Interviewer: The target is a DUF3283 family protein from Vibrio, with this sequence: MSINLSTLPANEKNKIELDKQASFLVWKLREAKAGPDEIDQQADKIRDEDERASFLESVAKYKRVMGVA

The starting antibody Fv, numbered sequentially along its heavy (H:) and light (L:) chains, is: VH: EVKLEESGGGLVQAGGSMKLSCVASGFPFSKSYMNWVRQSPEKGLEWVAEIRSKIASYATHYAESVKGRFSISRDDSRSTVYLQMNNLRAEDTGIYYCTRFPNSSGDKPDYWGQGTSVTVSS VL: DIVLTQSPASLAVSPGQRATISCRPSESVSENGRNWFNWFQQKPGQPPKLLIYAASNLESGVPARFTGSGSGTDFSLNIHPMEEDDIAMYFCQQRFDKPYTFGGGTKLEIK

A model of the two together, with the target as the first chain:
């Protein structure tokens, strides 16, 4: 089943973008191109509480997938 | 029914310490960010501190006026948030509210306790 | 810190008439079409009560005679028709950046 992103509510579109950002951040951590503090720093920039929680859940997911502690 | 019940306020001497507690019920406490807000006639409403949820590593934030003197903490198993206040000053006098106010699109309401009074004497 | 300049400090309005309260943040509290700005009502001996969130959305149980408007650095709360139950202090608040800040308040009375 495919989902047309243009029909999703704005907060769902934001969560999809934040998932991509989480993936990129964890890749940077794995490659030693960013420090561990950057997770909290990026989370602090997300004003919506539910979107911030979704971002942090995505970070945890990608840490597991990419073998980052 | 949502309840936030603060306790631990009272009279304290300048330079002293006091610990406030706030017991929560009726909402998903462990997933919520919790805040303390104080109110005085002189300074009005002032945000004091935030503690985030477990997924956010229990991160804490403080108003500059209390940084280094106050410490916010939580116990999710007891649905309780605390405010440890050290080296108290006269300007810390006020009513302290425990609050849960989401920074979201507005689907979730604010919750405020009735407040606990703190008076710092010289 | 984002300073919220609220005016007037005190306002007396005849029953049935319109009350208007202004709040001006020192910098924009709007981003991506969203206003991180709220209005609160506080009656004596009670905690603040949320009236309006995201500048213009009524909280559950708040009467339709309350209206919020504005964006960026200029916001208004309008009460029409004014009723005795509306006698209270009113505060604006921003949740755009920490520290979260409040306006100085407006005392609303019946003329």
């Amino acid at each position: 089943m495919s989902i047309n992103l243009s029909t999703l509510p704005a907060n769902e579109k934001n969560k999809i973008e934040l998932d991509k950002q989480a993936s990129f951040l964890v890749w940077k951590l794995r490659e030693a191109k960013a420090g561990p503090d950057e997770i909290d720093q990026q989370a602090d920039k997300i004003r919506d509480e539910d979107e911030r929680a979704s971002f942090l859940e995505s970070v945890a997911k990608y840490k597991r997938v990419m073998g980052v502690a | 029914e949502v309840k936030l019940e603060e306790s631990g306020g009272g009279l304290v001497q300048a330079g002293g310490s006091m610990k406030l507690s706030c017991v929560a019920s009726g909402f998903p406490f462990s997933k919520s960010y919790m805040n303390w807000v104080r109110q005085s006639p002189e300074k009005g409403l002032e945000w004091v501190a935030e503690i985030r949820s477990k997924i956010a590593s229990y991160a804490t934030h403080y108003a500059e006026s209390v940084k280094g003197r106050f410490s916010i903490s939580r116990d999710d198993s007891r649905s309780t948030v605390y405010l440890q206040m050290n080296n108290l000053r006269a300007e810390d006098t006020g009513i302290y509210y425990c609050t849960r106010f989401p920074n979201s699109s507005g689907d979730k309401p604010d919750y405020w306790g009735q407040g606990t009074s703190v008076t710092v004497s010289s | 810190d984002i300073v919220l300049t609220q005016s007037p400090a005190s306002l007396a309005v005849s029953p049935g008439q319109r009350a208007t309260i202004s709040c001006r943040p020192s910098e924009s509290v709007s981003e991506n079409g969203r206003n991180w700005f709220n209005w609160f009502q506080q009656k004596p001996g009670q905690p603040p009560k949320l009236l309006i969130y995201a500048a213009s959305n009524l909280e559950s149980g708040v009467p339709a005679r309350f209206t919020g408007s504005g964006s960026g650095t200029d916001f208004s709360l309008n009460i029409h028709p004014m009723e005795e139950d509306d006698i209270a202090m009113y505060f604006c608040q921003q949740r755009f950046d920490k520290p979260y800040t409040f306006g100085g308040g407006t005392k609303l009375e019946i003329k």

Designer: Nothing here is measured, and every structure and effect on binding is a model's prediction.

Interviewer: What is your verdict on H:serine 32 to arginine, H:tyrosine 33 to serine and L:tryptophan 36 to tyrosine: a help, a hindrance or neither?

Designer: A predicted help, and this becomes the current lead. In CDR-H1, H:Arg32 turns a glancing contact with target Glu49 into a salt bridge. H:Ser33 gives up tyrosine's hold on target Arg52 and hydrogen-bonds to Glu49 through backbone and side chain. In CDR-L1, L:Tyr36 keeps target Arg47 but releases Asp48. Complementing Glu49 plausibly pays, though no mutation is isolated.

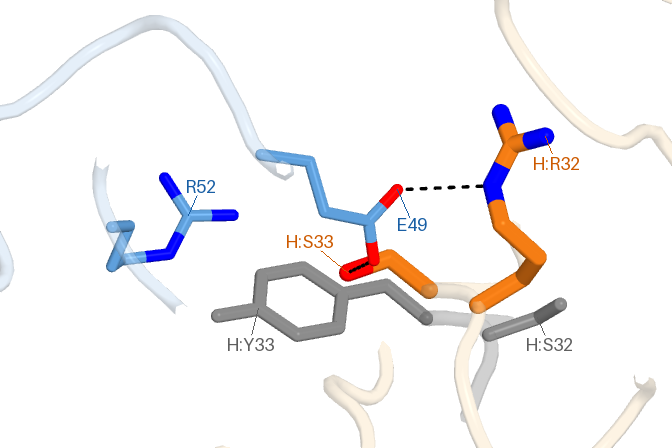
H:tyrosine 33 to serine and H:serine 32 to arginine beside target Glu49 and Arg52, with old side chains gray, new ones orange and target residues blue. Each close-up shows one of several predicted models, with close polar atoms joined by dashes; the discussion ignores those that don't recur across predictions.

Interviewer: Evaluate H:serine 33 to proline, H:lysine 108 to arginine, L:tyrosine 36 to glutamate and L:phenylalanine 96 to serine: better, worse or equivalent?

Designer: A far worse binder in prediction, with no reliable placement. Proline lacks the hydroxyl and backbone NH available for bonding to target Glu49, and both aromatic rings against target Arg47 disappear. Arginine could in principle preserve the bridge from H:Lys108 to target Asp50.

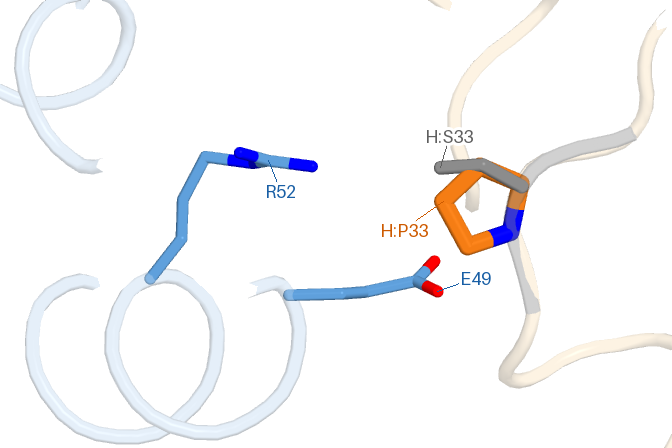
H:serine 33 to proline, overlaid on the earlier pose, with target Glu49 and Arg52.

Interviewer: Would H:isoleucine 55 to valine, L:arginine 34 to asparagine and L:arginine 95 to phenylalanine mature affinity?

Designer: No, predicted affinity erodes sharply, and the docking is too uncertain to read. In the lead, H:Ile55 rests against target Ala53, Leu56 and Glu57, L:Arg34 pairs with target Glu51, and L:Arg95 grazes target Arg47. Removing two positive charges may hurt against so acidic a surface.

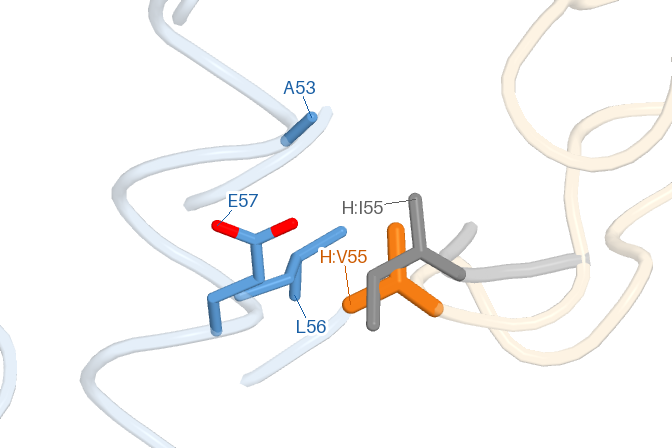
H:isoleucine 55 to valine with target Ala53, Leu56 and Glu57.

Interviewer: Your verdict on H:arginine 52 to phenylalanine, H:serine 57 to asparagine, H:serine 104 to alanine and H:aspartate 107 to glutamate?

Designer: A help, the model says, and all four are carried forward. In CDR-H2, H:Arg52 bridges to target Asp44 but crowds the target's own Arg52. Phenylalanine keeps the packing there without the repulsion, a likely benefit, while framework H:His61 picks up Asp44. H:Asn57 now brushes target Asp40. H:Ala104 loses a side-chain hydrogen bond to target Asp48 but keeps the backbone one, and H:Glu107 still faces the like-charged target Asp50.

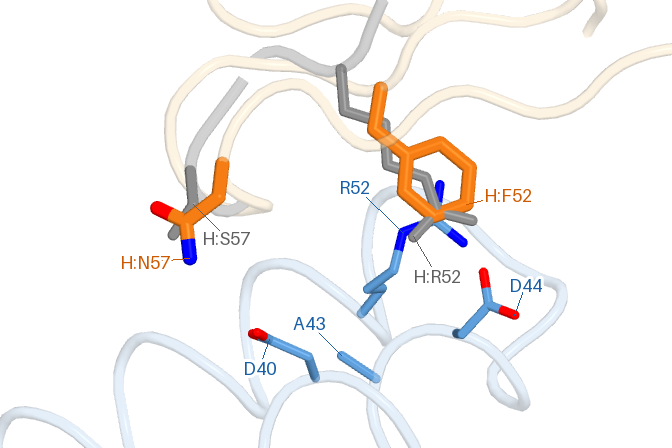
H:arginine 52 to phenylalanine and H:serine 57 to asparagine with target Asp40, Ala43, Asp44 and Arg52.

Interviewer: How do you rate H:serine 33 to phenylalanine, H:proline 102 to arginine and L:tyrosine 36 to phenylalanine?

Designer: Much worse, by prediction, and no trustworthy complex emerges. The hydroxyl that bonds to target Glu49 is gone, as is the one on the ring beside target Arg47. H:Pro102 has no stable contact in this lead, but replacing it could reshape CDR-H3.

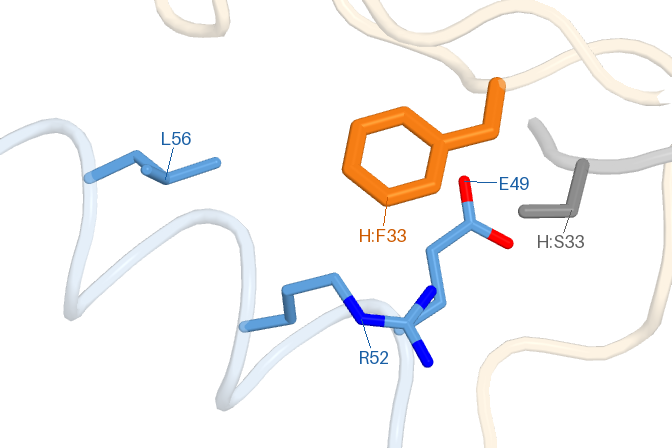
H:serine 33 to phenylalanine with target Glu49, Arg52 and Leu56.

Interviewer: Is affinity matured by H:serine 33 to tyrosine, H:isoleucine 55 to serine and L:tyrosine 36 to glycine?

Designer: No, it is expected to fall steeply. The binder's position is unresolved, so I can only infer a cost from stripping the side chains that cover target Leu56 and Arg47 while enlarging the one facing Glu49.

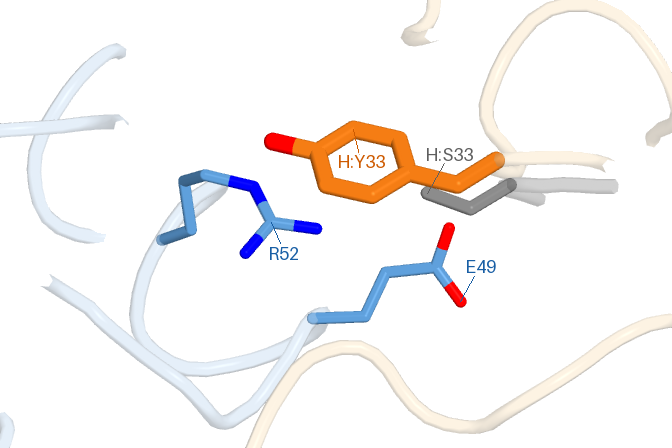
H:serine 33 to tyrosine, overlaid on the earlier pose, with target Glu49 and Arg52.

Interviewer: Do H:serine 33 to phenylalanine and L:tyrosine 36 to phenylalanine help or hinder as a pair?

Designer: A large predicted hindrance, even with H:Pro102 intact. L:Phe36 still lies against target Arg47. H:Phe33 keeps the backbone bond to target Glu49 but offers a nonpolar ring in place of the side-chain bond, and H:His61 loses target Asp44. I suspect H:Phe33, although the pair is not separated.

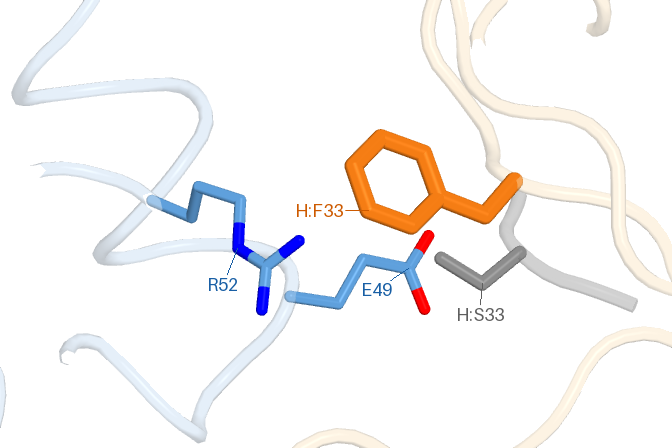
H:serine 33 to phenylalanine with target Glu49 and Arg52.

Interviewer: Evaluate H:arginine 32 to serine, H:serine 33 to tyrosine and H:proline 102 to serine.

Designer: A far worse binder, as modelled. The salt bridge and hydrogen bonds from CDR-H1 to target Glu49 vanish, leaving only the tyrosine leaning on it. H:Ser102, like the proline, holds nothing steadily. A new bridge from H:Glu107 to target Lys15 apparently cannot compensate.

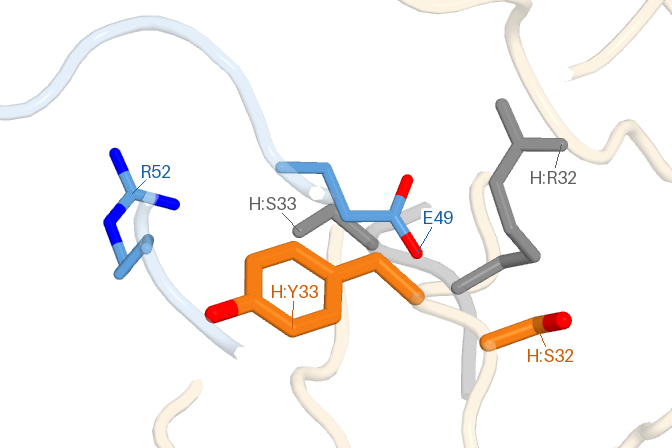
H:serine 33 to tyrosine and H:arginine 32 to serine with target Glu49 and Arg52.

Interviewer: Would H:serine 33 to threonine, H:alanine 56 to valine and L:arginine 34 to lysine count as affinity-maturing?

Designer: No, computed affinity drops a long way. Yet H:Thr33 keeps both bonds to target Glu49, L:Lys34 keeps the bridge to target Glu51, and H:Val56 meets target Leu56 more fully. H:Ala104 loses its packing against target Asp48, but the contacts don't explain so large a drop.

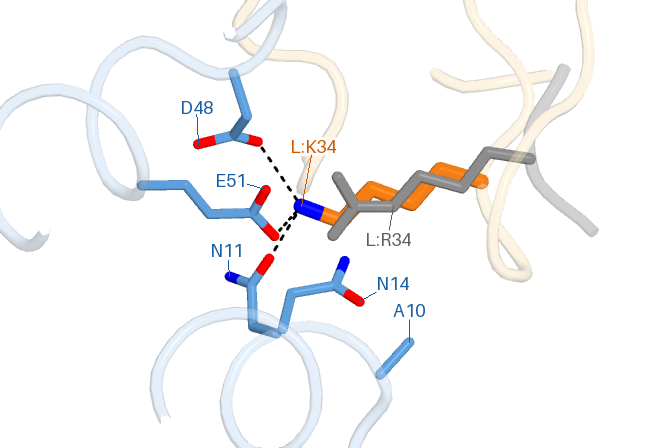
L:arginine 34 to lysine with target Asn14, Asp48 and Glu51.

Interviewer: What is the verdict on H:arginine 32 to serine, H:isoleucine 55 to valine and L:phenylalanine 37 to leucine?

Designer: Neither help nor hindrance in the prediction, so the lead stays. H:Ser32 loses the bridge to target Glu49, H:Val55 reaches only target Ala53, and L:37 makes no lasting contact either way. That bridge and the longer isoleucine therefore look dispensable here, with H:Ser33 still present.

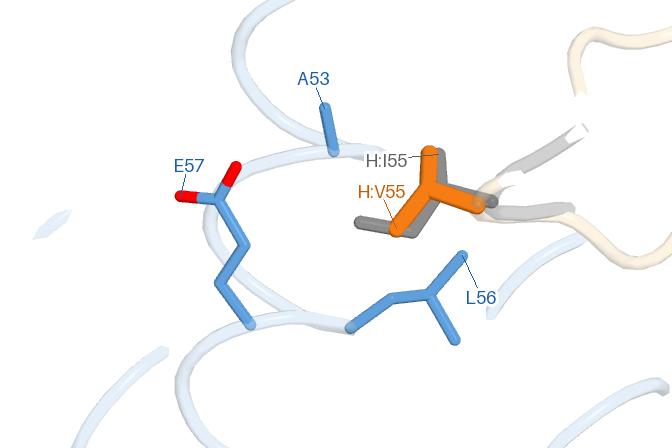
H:isoleucine 55 to valine with target Ala53, Leu56 and Glu57.

Interviewer: Better, worse or equivalent for L:arginine 34 to glycine, L:tyrosine 36 to tryptophan and L:phenylalanine 96 to histidine?

Designer: Predicted to be far worse, without a dependable binding mode. Glycine cannot bridge to target Glu51, and both rings flanking target Arg47 change. The starting design accommodates L:Trp36, so the other two mutations seem likelier causes.

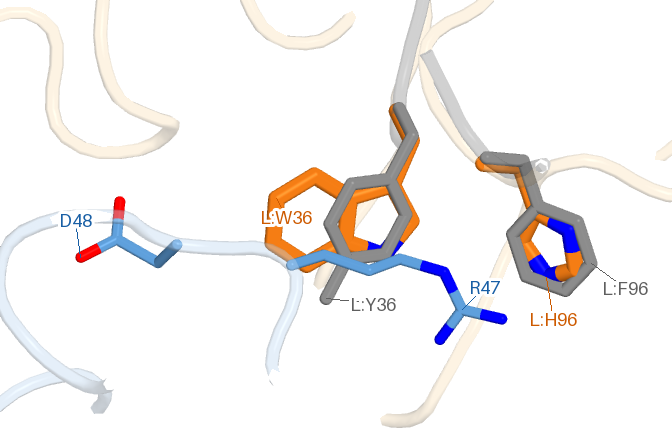
L:tyrosine 36 to tryptophan and L:phenylalanine 96 to histidine, overlaid on the earlier pose, with target Arg47 and Asp48.

Interviewer: Does affinity mature with H:arginine 32 to histidine, L:tyrosine 36 to aspartate and L:phenylalanine 96 to aspartate?

Designer: No, the model predicts a severe loss and cannot settle on a pose. Histidine is a weaker partner for target Glu49. Aspartates might seem to suit target Arg47, but they remove the aromatic surfaces it rests on and bring negative charge toward an acidic loop.

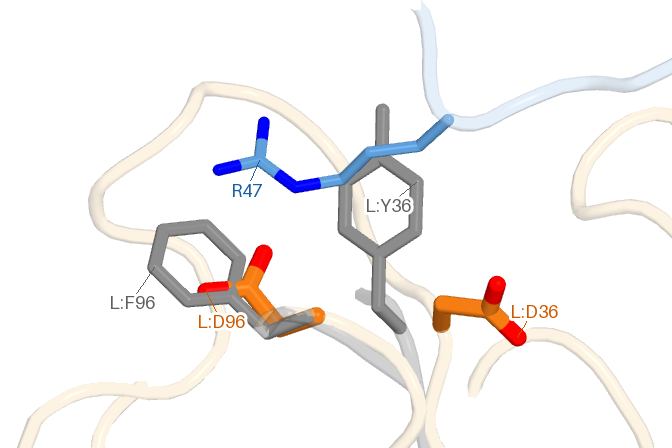
L:phenylalanine 96 to aspartate and L:tyrosine 36 to aspartate, overlaid on the earlier pose, with target Arg47.

Interviewer: Help, hindrance or neither for H:serine 33 to phenylalanine, H:lysine 108 to arginine and L:tyrosine 36 to tryptophan?

Designer: A major hindrance, as computed. H:Arg108 keeps the bridge to target Asp50, and L:Trp36 covers target Arg47 and Asp48. H:Phe33 touches target Glu49 and Ala53 but forms neither of serine's hydrogen bonds, and H:His61 loses target Asp44. Extra packing seems a poor trade for those bonds.

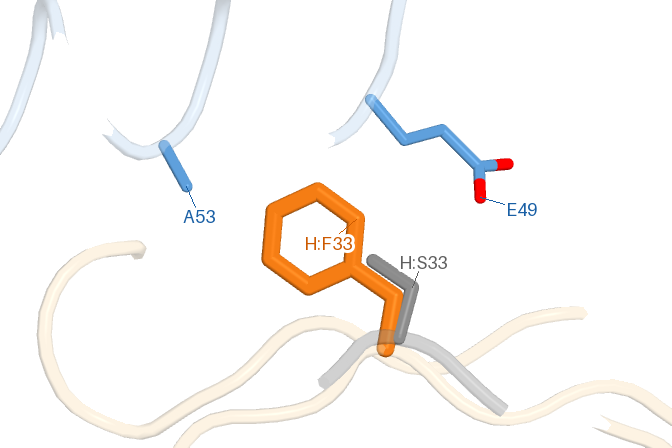
H:serine 33 to phenylalanine, with the old binder overlaid on the new pose, beside target Glu49 and Ala53.

Interviewer: Evaluate H:asparagine 103 to serine with L:tyrosine 100 to arginine.

Designer: A better binder in prediction, and the new current lead. H:Ser103 drops asparagine's hydrogen bond to target Asp50 and only skims Asp48. In CDR-L3, where tyrosine has no regular partner, L:Arg100 bonds to the backbone of target Arg47, despite the positive Arg52 nearby. The pose shifts, so H:Lys31 bridges to target Glu57 and H:Arg32 adds Asp50, while H:Ser33 loses its side-chain bond to Glu49. The gain may come from this overall reseating.

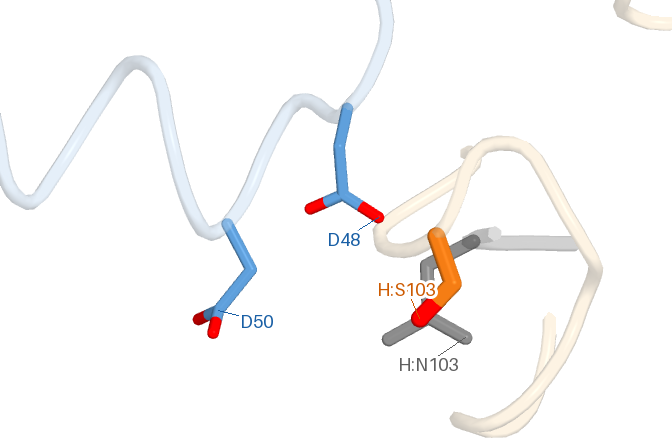
H:asparagine 103 to serine with target Asp48 and Asp50.

Interviewer: Would H:isoleucine 55 to lysine, H:asparagine 57 to phenylalanine, H:proline 102 to glycine and L:lysine 98 to histidine mature affinity?

Designer: No, modelled affinity erodes, and the pose moves. H:Lys55 largely abandons isoleucine's nonpolar patch of target Leu56, Val59 and Ala60. H:Phe57 swaps hydrogen bonds to target Pro36 and Asp40 for packing against Ile39, Asp40 and Leu56. Flexible H:Gly102 loses proline's backbone bonds to target Glu49 and Asp50, and L:His98 loses the bridge to target Asp44. Any of these could contribute.

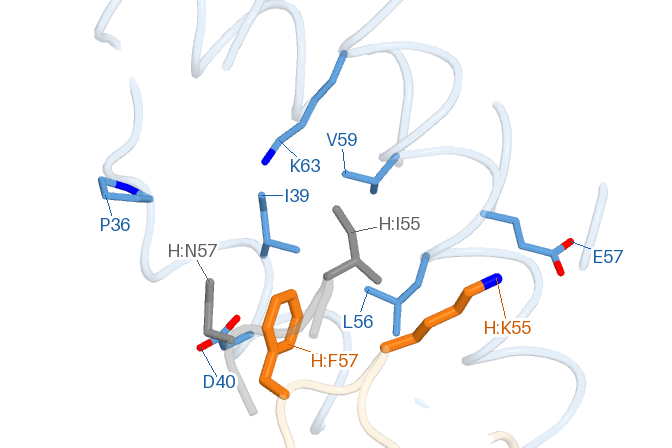
H:asparagine 57 to phenylalanine and H:isoleucine 55 to lysine with target Pro36, Ile39, Asp40, Leu56, Glu57 and Val59.

Interviewer: Your verdict on H:serine 33 to phenylalanine, H:proline 102 to arginine and H:proline 109 to glutamate?

Designer: A large hindrance, predictions say. In this lead, H:Ser33 bonds to target Glu49 and Arg52, whereas phenylalanine merely rests against Glu49. H:Arg102 loses the backbone bonds to target Glu49 and Asp50. H:109 stays out of steady contact, though removing two prolines may loosen CDR-H3.

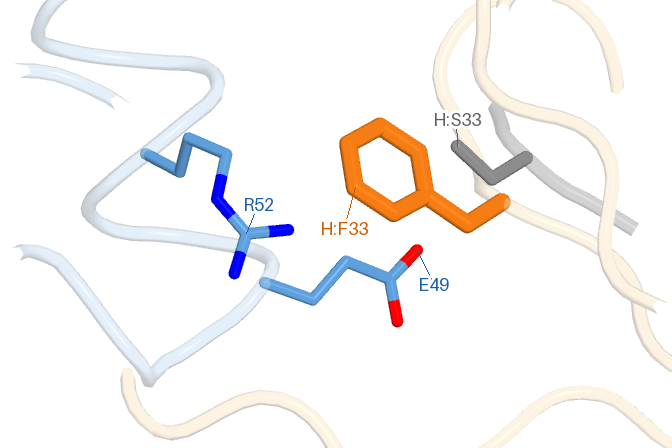
H:serine 33 to phenylalanine, with the old binder overlaid on the new pose, beside target Glu49 and Arg52.

Interviewer: How do you rate H:serine 33 to phenylalanine, L:tyrosine 36 to phenylalanine and L:phenylalanine 37 to leucine?

Designer: A far worse predicted binder. H:Phe33 leaves target Glu49 for Arg52 and Leu56, while H:Lys31 and H:Arg32 lose their bridges to target Glu57 and Asp50. L:Phe36 covers target Arg47 and Asp48, and L:Leu37 stays uninvolved. The light chain gains salt bridges, but a bulky ring seems to unseat CDR-H1.

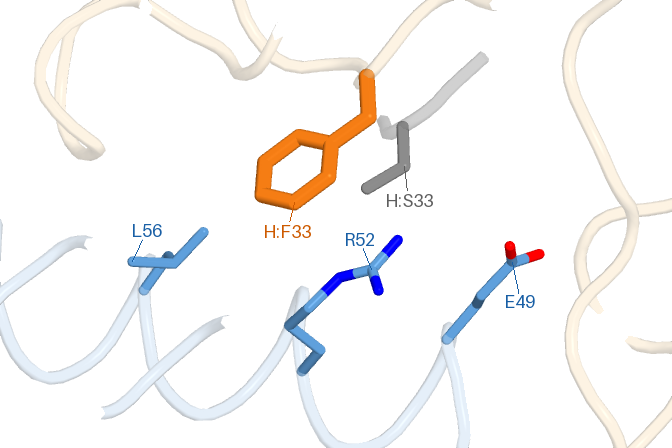
H:serine 33 to phenylalanine with target Glu49, Arg52 and Leu56.

Interviewer: Which design is best overall?

Designer: The lead from the step that introduces H:Ser103 and L:Arg100. It is predicted to bind far better than the start, with moderate confidence in its interface. Its sequence is: VH: EVKLEESGGGLVQAGGSMKLSCVASGFPFSKRSMNWVRQSPEKGLEWVAEIFSKIANYATHYAESVKGRFSISRDDSRSTVYLQMNNLRAEDTGIYYCTRFPSASGEKPDYWGQGTSVTVSS VL: DIVLTQSPASLAVSPGQRATISCRPSESVSENGRNYFNWFQQKPGQPPKLLIYAASNLESGVPARFTGSGSGTDFSLNIHPMEEDDIAMYFCQQRFDKPRTFGGGTKLEIK

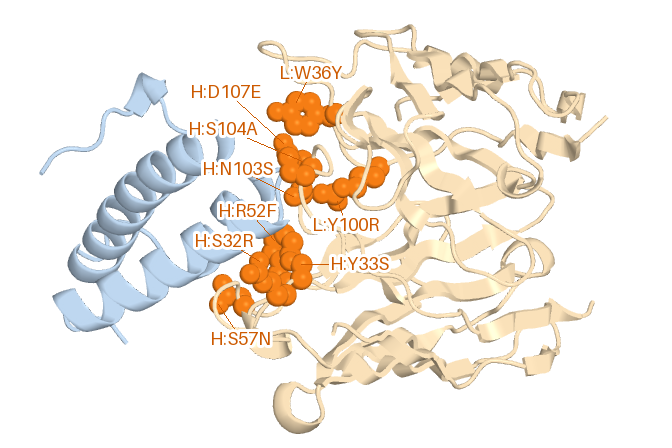
The whole final complex, with the target pale blue, the binder pale orange and side chains that differ from the start as orange spheres.

Interviewer: What does this target want from a binder?

Designer: The predictions favor a grip centered on target residues 47 to 52. Glu49 and Asp50 suit a small, polar H:Ser33, the backbone of H:Pro102, and positive side chains at H:32, H:100 and H:108. Target Arg47 suits aromatic rings at L:36 and L:96, a charge partner in L:Glu31 and a backbone bond from L:Arg100. Target Arg52 takes a neutral ring at H:52 and a bridge from H:Glu50. Farther out, nonpolar H:Ile55 covers target Leu56, while H:Asn57, H:His61 and L:Lys98 meet target Asp40 and Asp44.

The predictions disfavor replacing H:Ser33, especially with a ring, and losing H:Pro102, L:Arg34 or the aromatics around target Arg47. Those mutations always come in combinations, so the blame on each remains an inference.